The target is a GNAT family acetyltransferase from Actinomycetes.

Target sequence: MRVILSDPLASFADVFTDIETDRLLLRPPHEADRQAMVDIHTDPRTNRFHPDPPDVPRASAMFSDWLAHWAEHGFGYPAVLERGGTEVIGMCGVRLREFHGEKVLNLGYRFRPSAWGKGYAVEAGQAVLEWCARELPSVPVLASVSIANKPSLRVAERLGFTEYTEEMYDGAMSRHYRR

Starting minibinder sequence: DDEPLTPEEEREFAEFQRIFRAHMAAAGADGLPEEERRQAVRQASGRFLYFLSEGLTFEEALARVIP

The two are predicted to dock like this:
Amino acid sequence: MRVILSDPLASFADVFTDIETDRLLLRPPHEADRQAMVDIHTDPRTNRFHPDPPDVPRASAMFSDWLAHWAEHGFGYPAVLERGGTEVIGMCGVRLREFHGEKVLNLGYRFRPSAWGKGYAVEAGQAVLEWCARELPSVPVLASVSIANKPSLRVAERLGFTEYTEEMYDGAMSRHYRR
Amino acid sequence: DDEPLTPEEEREFAEFQRIFRAHMAAAGADGLPEEERRQAVRQASGRFLYFLSEGLTFEEALARVIP
């Protein structure tokens, strides 16, 4: 007798476990991370390619949405820390998104400026993609990156994204990488 | 993002913030709460860096933020 999964996401109700890399810890976010996440997402440097960056209330509301996604689905955007440290230095993970009528895993990553230049986005992103391939293999991963954001385009390429389309997204011409 | 600003970009960023704070003080912003002033500087700085990323010069980007 075959078990037929009618909703691919139903088979992924397992609790997210922390991901450790050589230098990083990725763990579920919690309320105490709010200030760090707001600081990261309102920093002028991290928003330099965004025509309409969030203010504090909007960044705080975004974080609330991320916590709600975790509560509903058991995965989302982890907080990223250096191993052995206590300071949140960024986020890197996937969340559910509809793109042209298809459910996809939207890859997102952002790090505080003091953490840049260390290859952390690629290190964390590789671990996240391995998790996706193991736990959610039937759902494609999408990375949407403004074409002006050369550093993030390089991260996507280093993560092995090759297929993409280009269209306006959120006020900017963007590359939508898929794998 | 995973790349630091260049030293030149850092200098321009710091100079813009100095100019914007002086502009705010001249407009009487010293009476505003500190958090409101900080938020205004951060928003203006983000707009400045965005215009630089679009290829504007320092002076062009500055004029867009402080006309």
């Amino acid at each position: 007798m075959r078990v037929i999964l009618s909703d691919p996401l139903a088979s992924f109700a397992d609790v997210f476990t922390d991901i450790e890399t050589d230098r990083l810890l990725l763990r579920p976010p919690h309320e105490a991370d709010r200030q760090a996440m707001v600081d990261i997402h309102t920093d002028p440097r991290t928003n330099r390619f965004h025509p309409d960056p969030p203010d504090v209330p909007r960044a705080s509301a975004m974080f609330s949405d991320w916590l709600a996604h975790w509560a509903e689905h058991g995965f989302g955007y982890p907080a990223v820390l250096e191993r052995g440290g206590t300071e949140v230095i960024g986020m890197c993970g996937v969340r559910l998104r509809e793109f042209h009528g298809e459910k996809v895993l939207n890859l997102g990553y952002r790090f505080r400026p003091s953490a840049w230049g260390k290859g952390y986005a690629v290190e964390a992103g590789q671990a996240v993609l391995e998790w996706c391939a193991r736990e959610l293999p039937s759902v494609p991963v999408l990375a949407s990156v403004s074409i002006a954001n050369k550093p993030s385009l390089r991260v996507a390429e280093r993560l092995g994204f090759t297929e993409y389309t280009e269209e306006m997204y959120d006020g900017a011409m963007s590359r939508h990488y898929r794998r | 993002d995973d790349e630091p600003l260049t030293p030149e970009e850092e200098r321009e960023f710091a100079e813009f913030q100095r100019i914007f704070r002086a502009h705010m003080a001249a407009a009487g912003a010293d009476g505003l709460p500190e958090e409101e002033r900080r938020q205004a500087v951060r928003q203006a700085s983000g707009r400045f860096l965005y215009f630089l990323s679009e290829g504007l010069t320092f002076e062009e980007a500055l004029a867009r933020v402080i006309p």

All structures and binding outcomes here are computed predictions, and none has been measured in an experiment.

The first variant changes the binder by p.Leu5Tyr/p.Phe13Val/p.Gln39Phe. Leu5, in the binder's opening loop, rests against target Arg45 and Arg48; Phe13, in helix 1, lies on target Pro44 and Arg45; and Gln39, in helix 2, grazes target Val56. The modelled interaction gets much weaker than that of the starting design, which remains the incumbent. No reliable bound arrangement emerges, and the effects of the three changes cannot be separated.

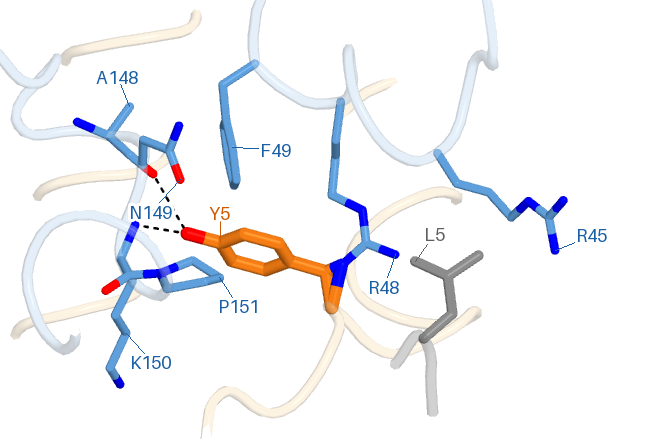
The binder's p.Leu5Tyr change near target Arg45 and Arg48, with the old side chain in gray, the new one in orange and target residues in blue. Each close-up shows one of several predicted models, with close polar atoms joined by dashes; the discussion ignores those that don't recur across predictions.

Next comes p.Glu3Gln/p.Leu5Ile/p.Phe13Leu. Besides Leu5 and Phe13, this alters the binder's loop residue Glu3, which forms a salt bridge with target Arg154, touches target Pro151 and hydrogen-bonds through its backbone to target Arg48. The result is a far weaker modelled interaction, with the binder's placement uncertain. Losing the charge could matter, as could reshaping the hydrophobic side chains.

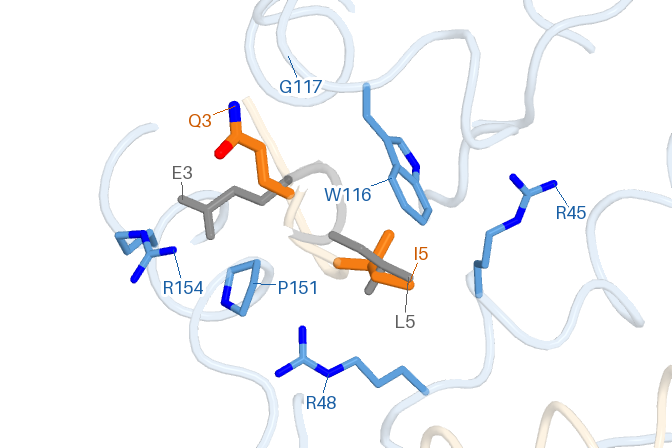
The p.Glu3Gln/p.Leu5Ile changes beside target Arg45, Arg48, Pro151 and Arg154.

With p.Gln39Asp, a shorter, acidic side chain replaces the glutamine that brushes target Val56. The modelled interaction gets much stronger, and this variant becomes the incumbent. Binder Asp39 sits against target Asp55 and Val56 and hydrogen-bonds to the latter's backbone. Binder Gln43 also gains a hydrogen bond to the backbone of target Pro53, and the opening loop rearranges its contacts. Target Val56 begins a helix, where exposed backbone NH groups suit a carboxylate, which may outweigh repulsion from target Asp55.

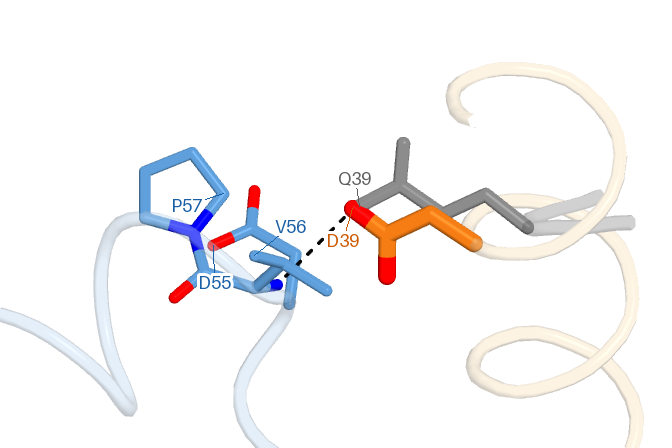
The p.Gln39Asp change beside target Asp55, Val56 and Pro57.

In helix 1, p.Phe13Asp puts an acid in place of the ring covering target Pro44 and Arg45. This greatly weakens the modelled interaction and leaves no dependable pose. Despite the nearby arginine, the patch probably needs nonpolar cover more than an opposite charge.

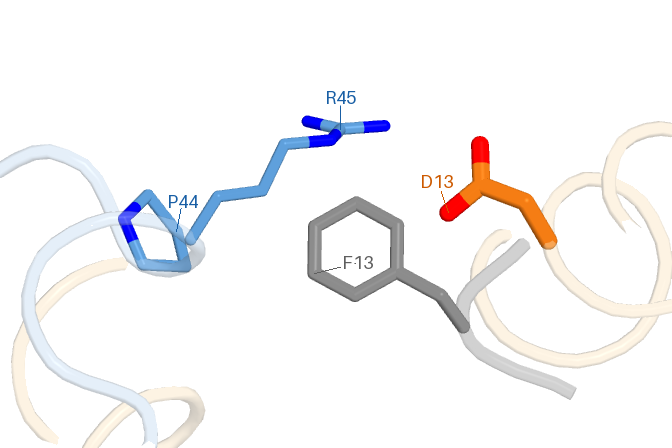
The p.Phe13Asp change, overlaid on the incumbent's pose, near target Pro44 and Arg45.

Binder Arg47, in helix 2, lies against target Pro53, and p.Arg47Trp gives it a broad aromatic ring. The modelled interaction comes out much weaker, and the binder cannot be placed with confidence. Tryptophan often stacks well on proline, but here it may lack a useful charge or flexibility.

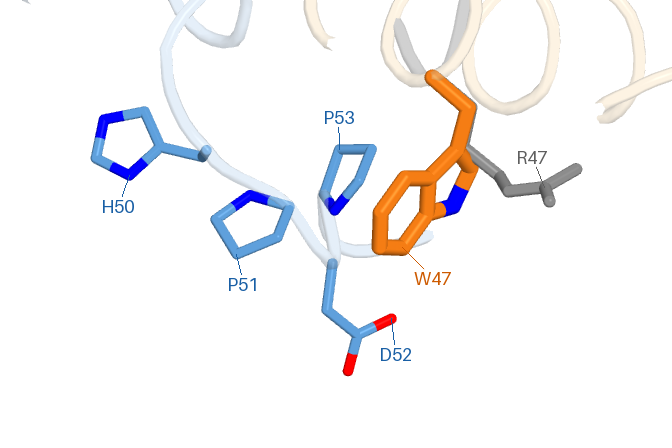
The p.Arg47Trp change, overlaid on the incumbent's pose, near target His50 through Pro53.

At the same position, p.Arg47Leu offers target Pro53 a compact hydrophobic neighbor instead of arginine. Again the modelled interaction is far weaker, with no trustworthy pose. Since neither nonpolar replacement is tolerated, arginine's reach and positive charge near target Asp52 seem to matter beyond simple packing.

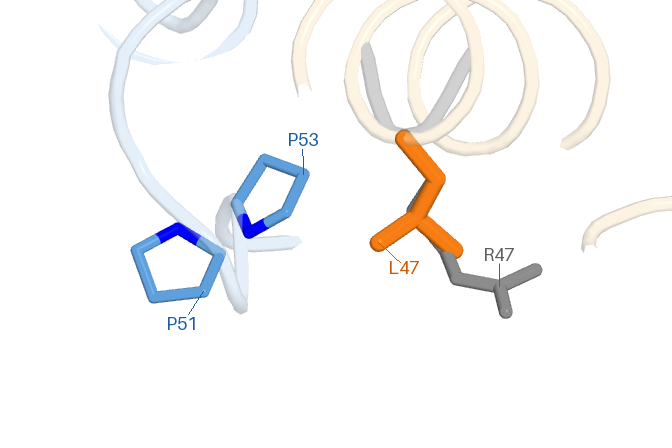
The p.Arg47Leu change, overlaid on the incumbent's pose, near target Pro51 and Pro53.

The variant p.Phe13Tyr/p.Asp39Gln/p.Ser53Asn adds a hydroxyl to the ring on target Pro44 and Arg45 and reverts the aspartate bonded to target Val56. It also replaces a helix 2 serine that touches target Phe49 and hydrogen-bonds to the backbone of target Arg48. The modelled interaction weakens sharply, and no clear complex is predicted. Undoing the earlier gain at binder position 39 likely contributes, though the other changes may too.

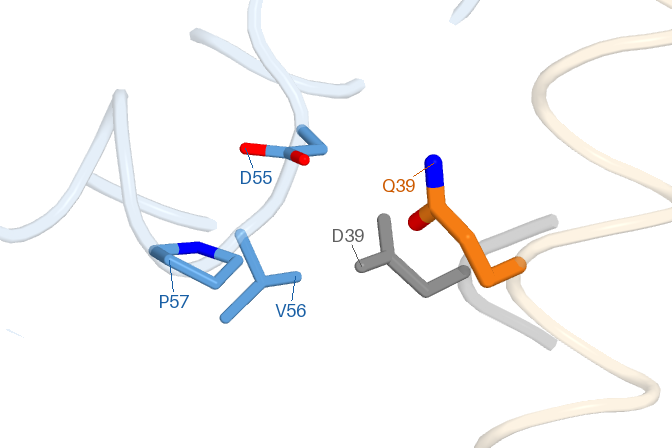
The p.Asp39Gln change near target Asp55, Val56 and Pro57.

In p.Asp1Glu/p.Arg47Glu/p.Tyr50Thr, the binder's first residue, hydrogen-bonded to the backbone of target Gly119 and Tyr120, grows longer, and the charge beside target Pro53 is reversed. Helix 2 also gives up the tyrosine lying along target Arg48, Phe49, His50 and Pro51. A much weaker modelled interaction follows, without a settled pose. An acid near target Asp52 and the loss of a broad aromatic surface are both plausible causes.

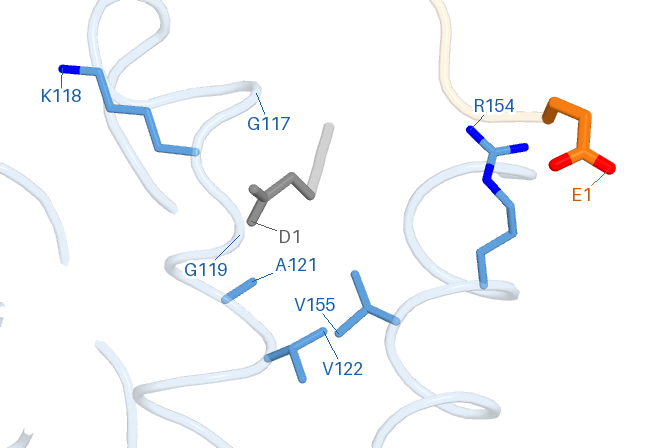
The p.Asp1Glu change, overlaid on the incumbent's pose, near target Gly117, Lys118 and Gly119.

The changes p.Thr6Ser/p.Asp39Gln/p.Gly46Ala affect a loop threonine with no lasting target contact, the aspartate bonded to target Val56, and a helix 2 glycine that skims target Pro44, Asn47 and Pro53. The modelled interaction gets weaker. Binder Ser6 stays unengaged and Ala46 settles against target Pro44 and Pro53, while binder Gln39 touches target Val56 without the backbone hydrogen bond. That missing bond is the likeliest cost.

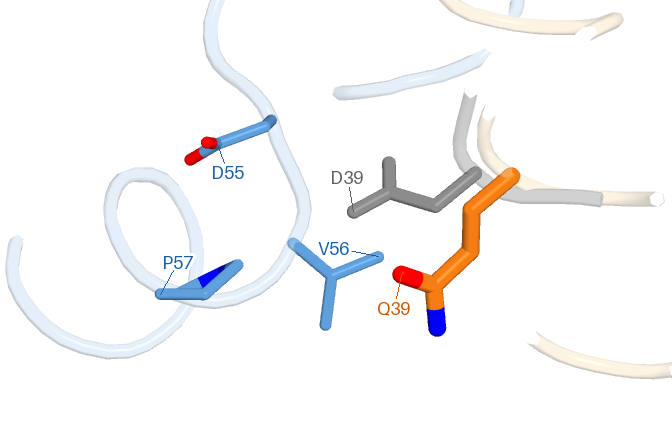
The p.Asp39Gln change alongside target Asp55, Val56 and Pro57.

Binder Pro4 lightly touches target Arg48 and Trp116, next to the leucine lying on target Arg45 and Arg48. The variant p.Pro4Tyr/p.Leu5Asp/p.Asp39Ala replaces both, along with the aspartate at target Val56. It makes the modelled interaction far weaker and the binding geometry uncertain. Alanine cannot make aspartate's side-chain hydrogen bond, and the loop probably loses both stiffness and nonpolar packing.

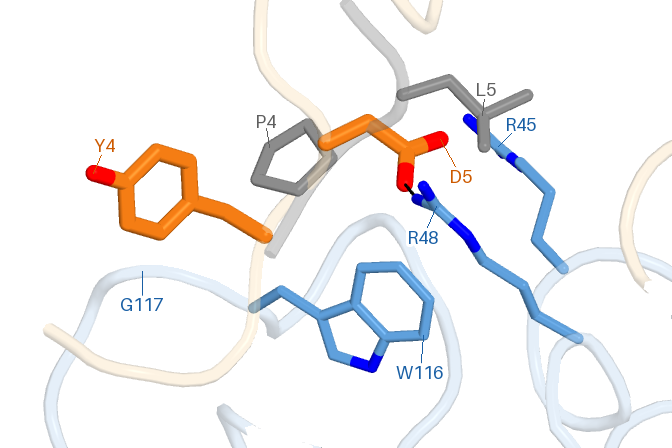
The p.Pro4Tyr/p.Leu5Asp changes near target Arg45, Arg48 and Trp116.

The set p.Asp2Phe/p.Asp39Ala/p.Gln43Arg removes the binder aspartates at target Trp116 and Val56, plus the helix 2 glutamine that bonds to target Pro53 and touches target Asp55. Here the modelled interaction is much weaker. Binder Phe2 nestles among target Tyr109, Trp116, Pro151 and Ser152, but binder Glu3 leaves that proline, and binder Ala39 and Arg43 make only glancing contact. The added packing apparently cannot repay the hydrogen bonds lost from helix 2.

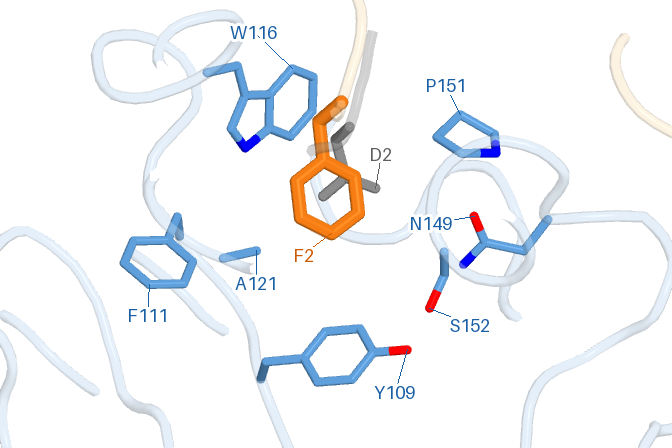
The p.Asp2Phe change among target Tyr109, Trp116, Pro151 and Ser152.

On its own, p.Leu5Ala trims the loop side chain resting on target Arg45 and Arg48. The modelled interaction weakens greatly. Binder Ala5 makes no stable contact, the pose shifts, and binder Glu9 and Glu10 lose their salt bridges to target Arg48 and Arg45, respectively. Leucine seems to brace the arginines' hydrocarbon stems, helping to align the surrounding charge pairs.

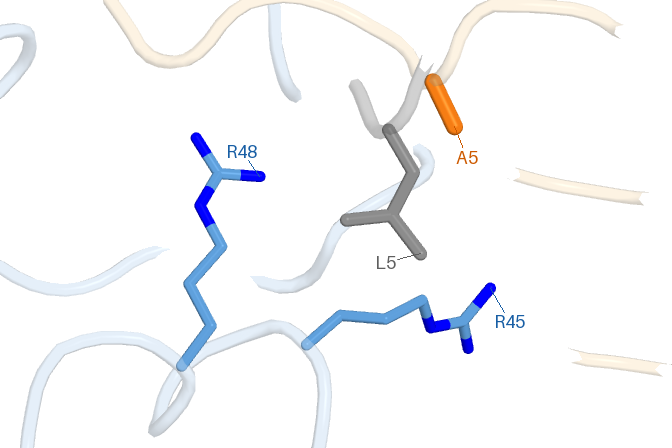
The p.Leu5Ala change beside target Arg45 and Arg48.

With p.Glu3Leu/p.Gln43Glu/p.Gly46Tyr, the binder's salt-bridge partner for target Arg154 turns nonpolar, the glutamine by target Asp55 turns acidic, and the glycine near target Pro44 and Pro53 acquires a ring. The outcome is a far weaker modelled interaction and no convincing placement. A lost salt bridge, charge repulsion and crowding could each play a part.

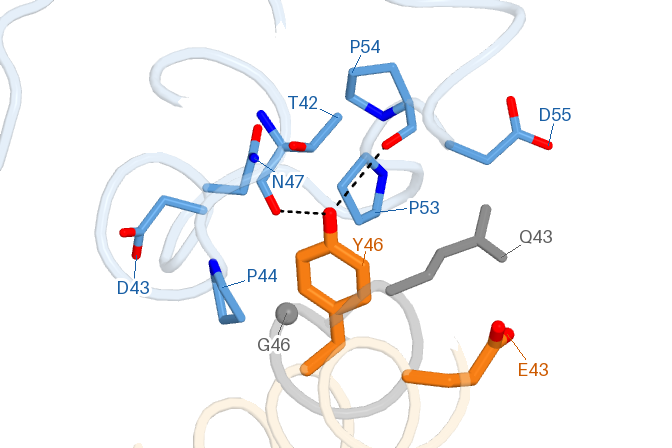
The p.Gln43Glu/p.Gly46Tyr changes near target Pro44, Asn47, Pro53 and Asp55.

Another combination, p.Glu3Phe/p.Gln43Arg/p.Ser53Arg, replaces the glutamate paired with target Arg154 and the residues bonded to the backbone at target Pro53 and Arg48. The modelled interaction becomes weaker. Binder Arg43 keeps its backbone partner and adds a salt bridge to target Asp52. However, binder Phe3 touches target Pro151 without the old charge pair, and binder Arg53 brings positive charge close to target Arg48, which loses its bridge to binder Glu9. These costs probably exceed the gain.

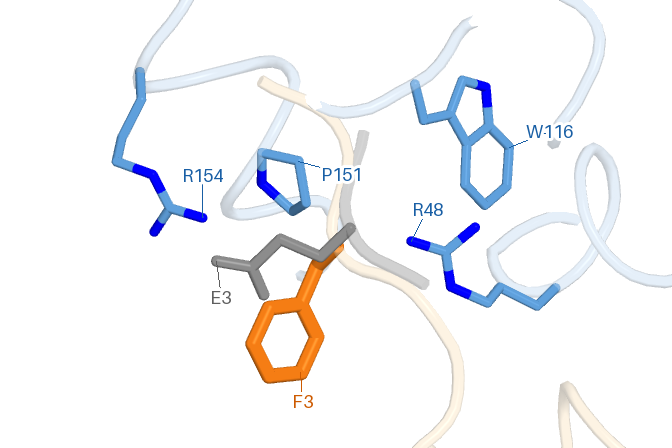
The p.Glu3Phe change near target Arg48, Trp116, Pro151 and Arg154.

The variant p.Asp1Ser/p.Gly46Ala/p.Phe51His alters the aspartate bonded to target Gly119 and Tyr120, the glycine skimming target Pro44, Asn47 and Pro53, and a helix 2 phenylalanine without steady contact. The modelled interaction gets stronger, making this the incumbent. Binder Ser1 touches target Phe49 and hydrogen-bonds through its backbone to target Trp116. Binder Ala46 meets both prolines, binder Arg47 gains a salt bridge with target Asp52, and binder His51 stays unengaged. Alanine may fill a small gap, but it also appeared in a variant with weaker predicted binding, and no single change can take the credit.

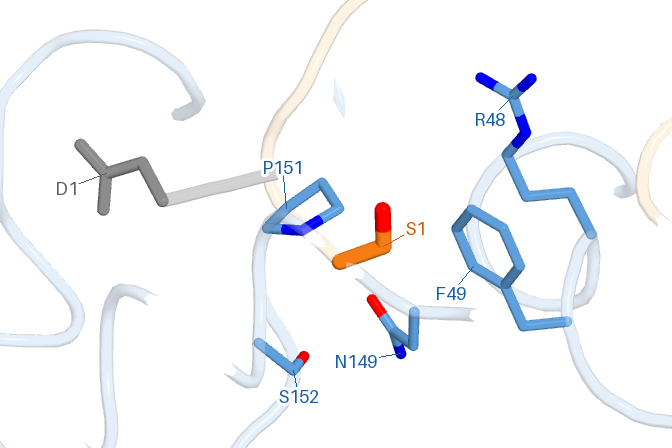
The p.Asp1Ser change, with the previous binder overlaid on the new pose, near target Arg48, Phe49 and Asn149.

The best design overall carries p.Asp1Ser/p.Gln39Asp/p.Gly46Ala/p.Phe51His. Its interface is confidently predicted, and its modelled interaction is much stronger than the starting design's.

Final sequence: SDEPLTPEEEREFAEFQRIFRAHMAAAGADGLPEEERRDAVRQASARFLYHLSEGLTFEEALARVIP

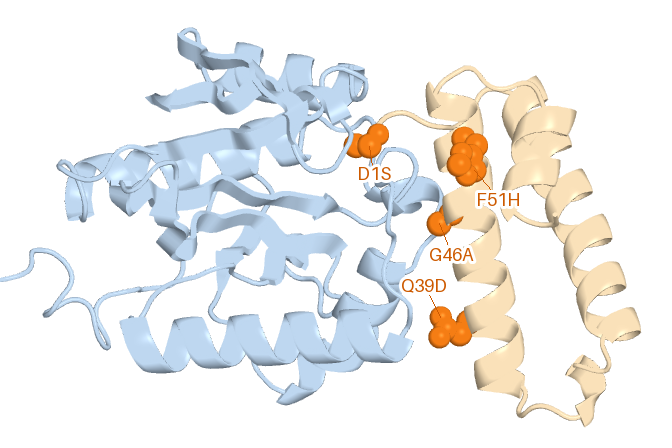
The final complex, with the target in pale blue, the binder in pale orange and side chains that differ from the start as orange spheres.

The predictions favor a binder that covers target Pro44, Arg45 and Arg48 with nonpolar side chains, here Leu5, Phe13 and Leu49, while binder Tyr50 lies along target Arg48 through Pro51. Acids flank this packing, with binder Glu3 pairing with target Arg154 and binder Glu9 with target Arg48. Along helix 2, they favor polar side chains that reach the target's backbone: binder Asp39 to target Val56, binder Gln43 to target Pro53 and binder Ser53 to target Arg48. Binder Arg47 adds a long, positive side chain by target Asp52 and Pro53, and a small alanine fits at binder position 46.

The evidence is firmest for binder Leu5, Phe13, Asp39 and Arg47, each examined through a single change. The predictions argue against trimming that leucine, making that phenylalanine acidic, giving up that aspartate or making that arginine nonpolar. More tentatively, because the changes came in groups, they disfavor a bulky residue at binder position 46, a positive charge at position 53, and losing the acid at position 3 or the ring at position 50.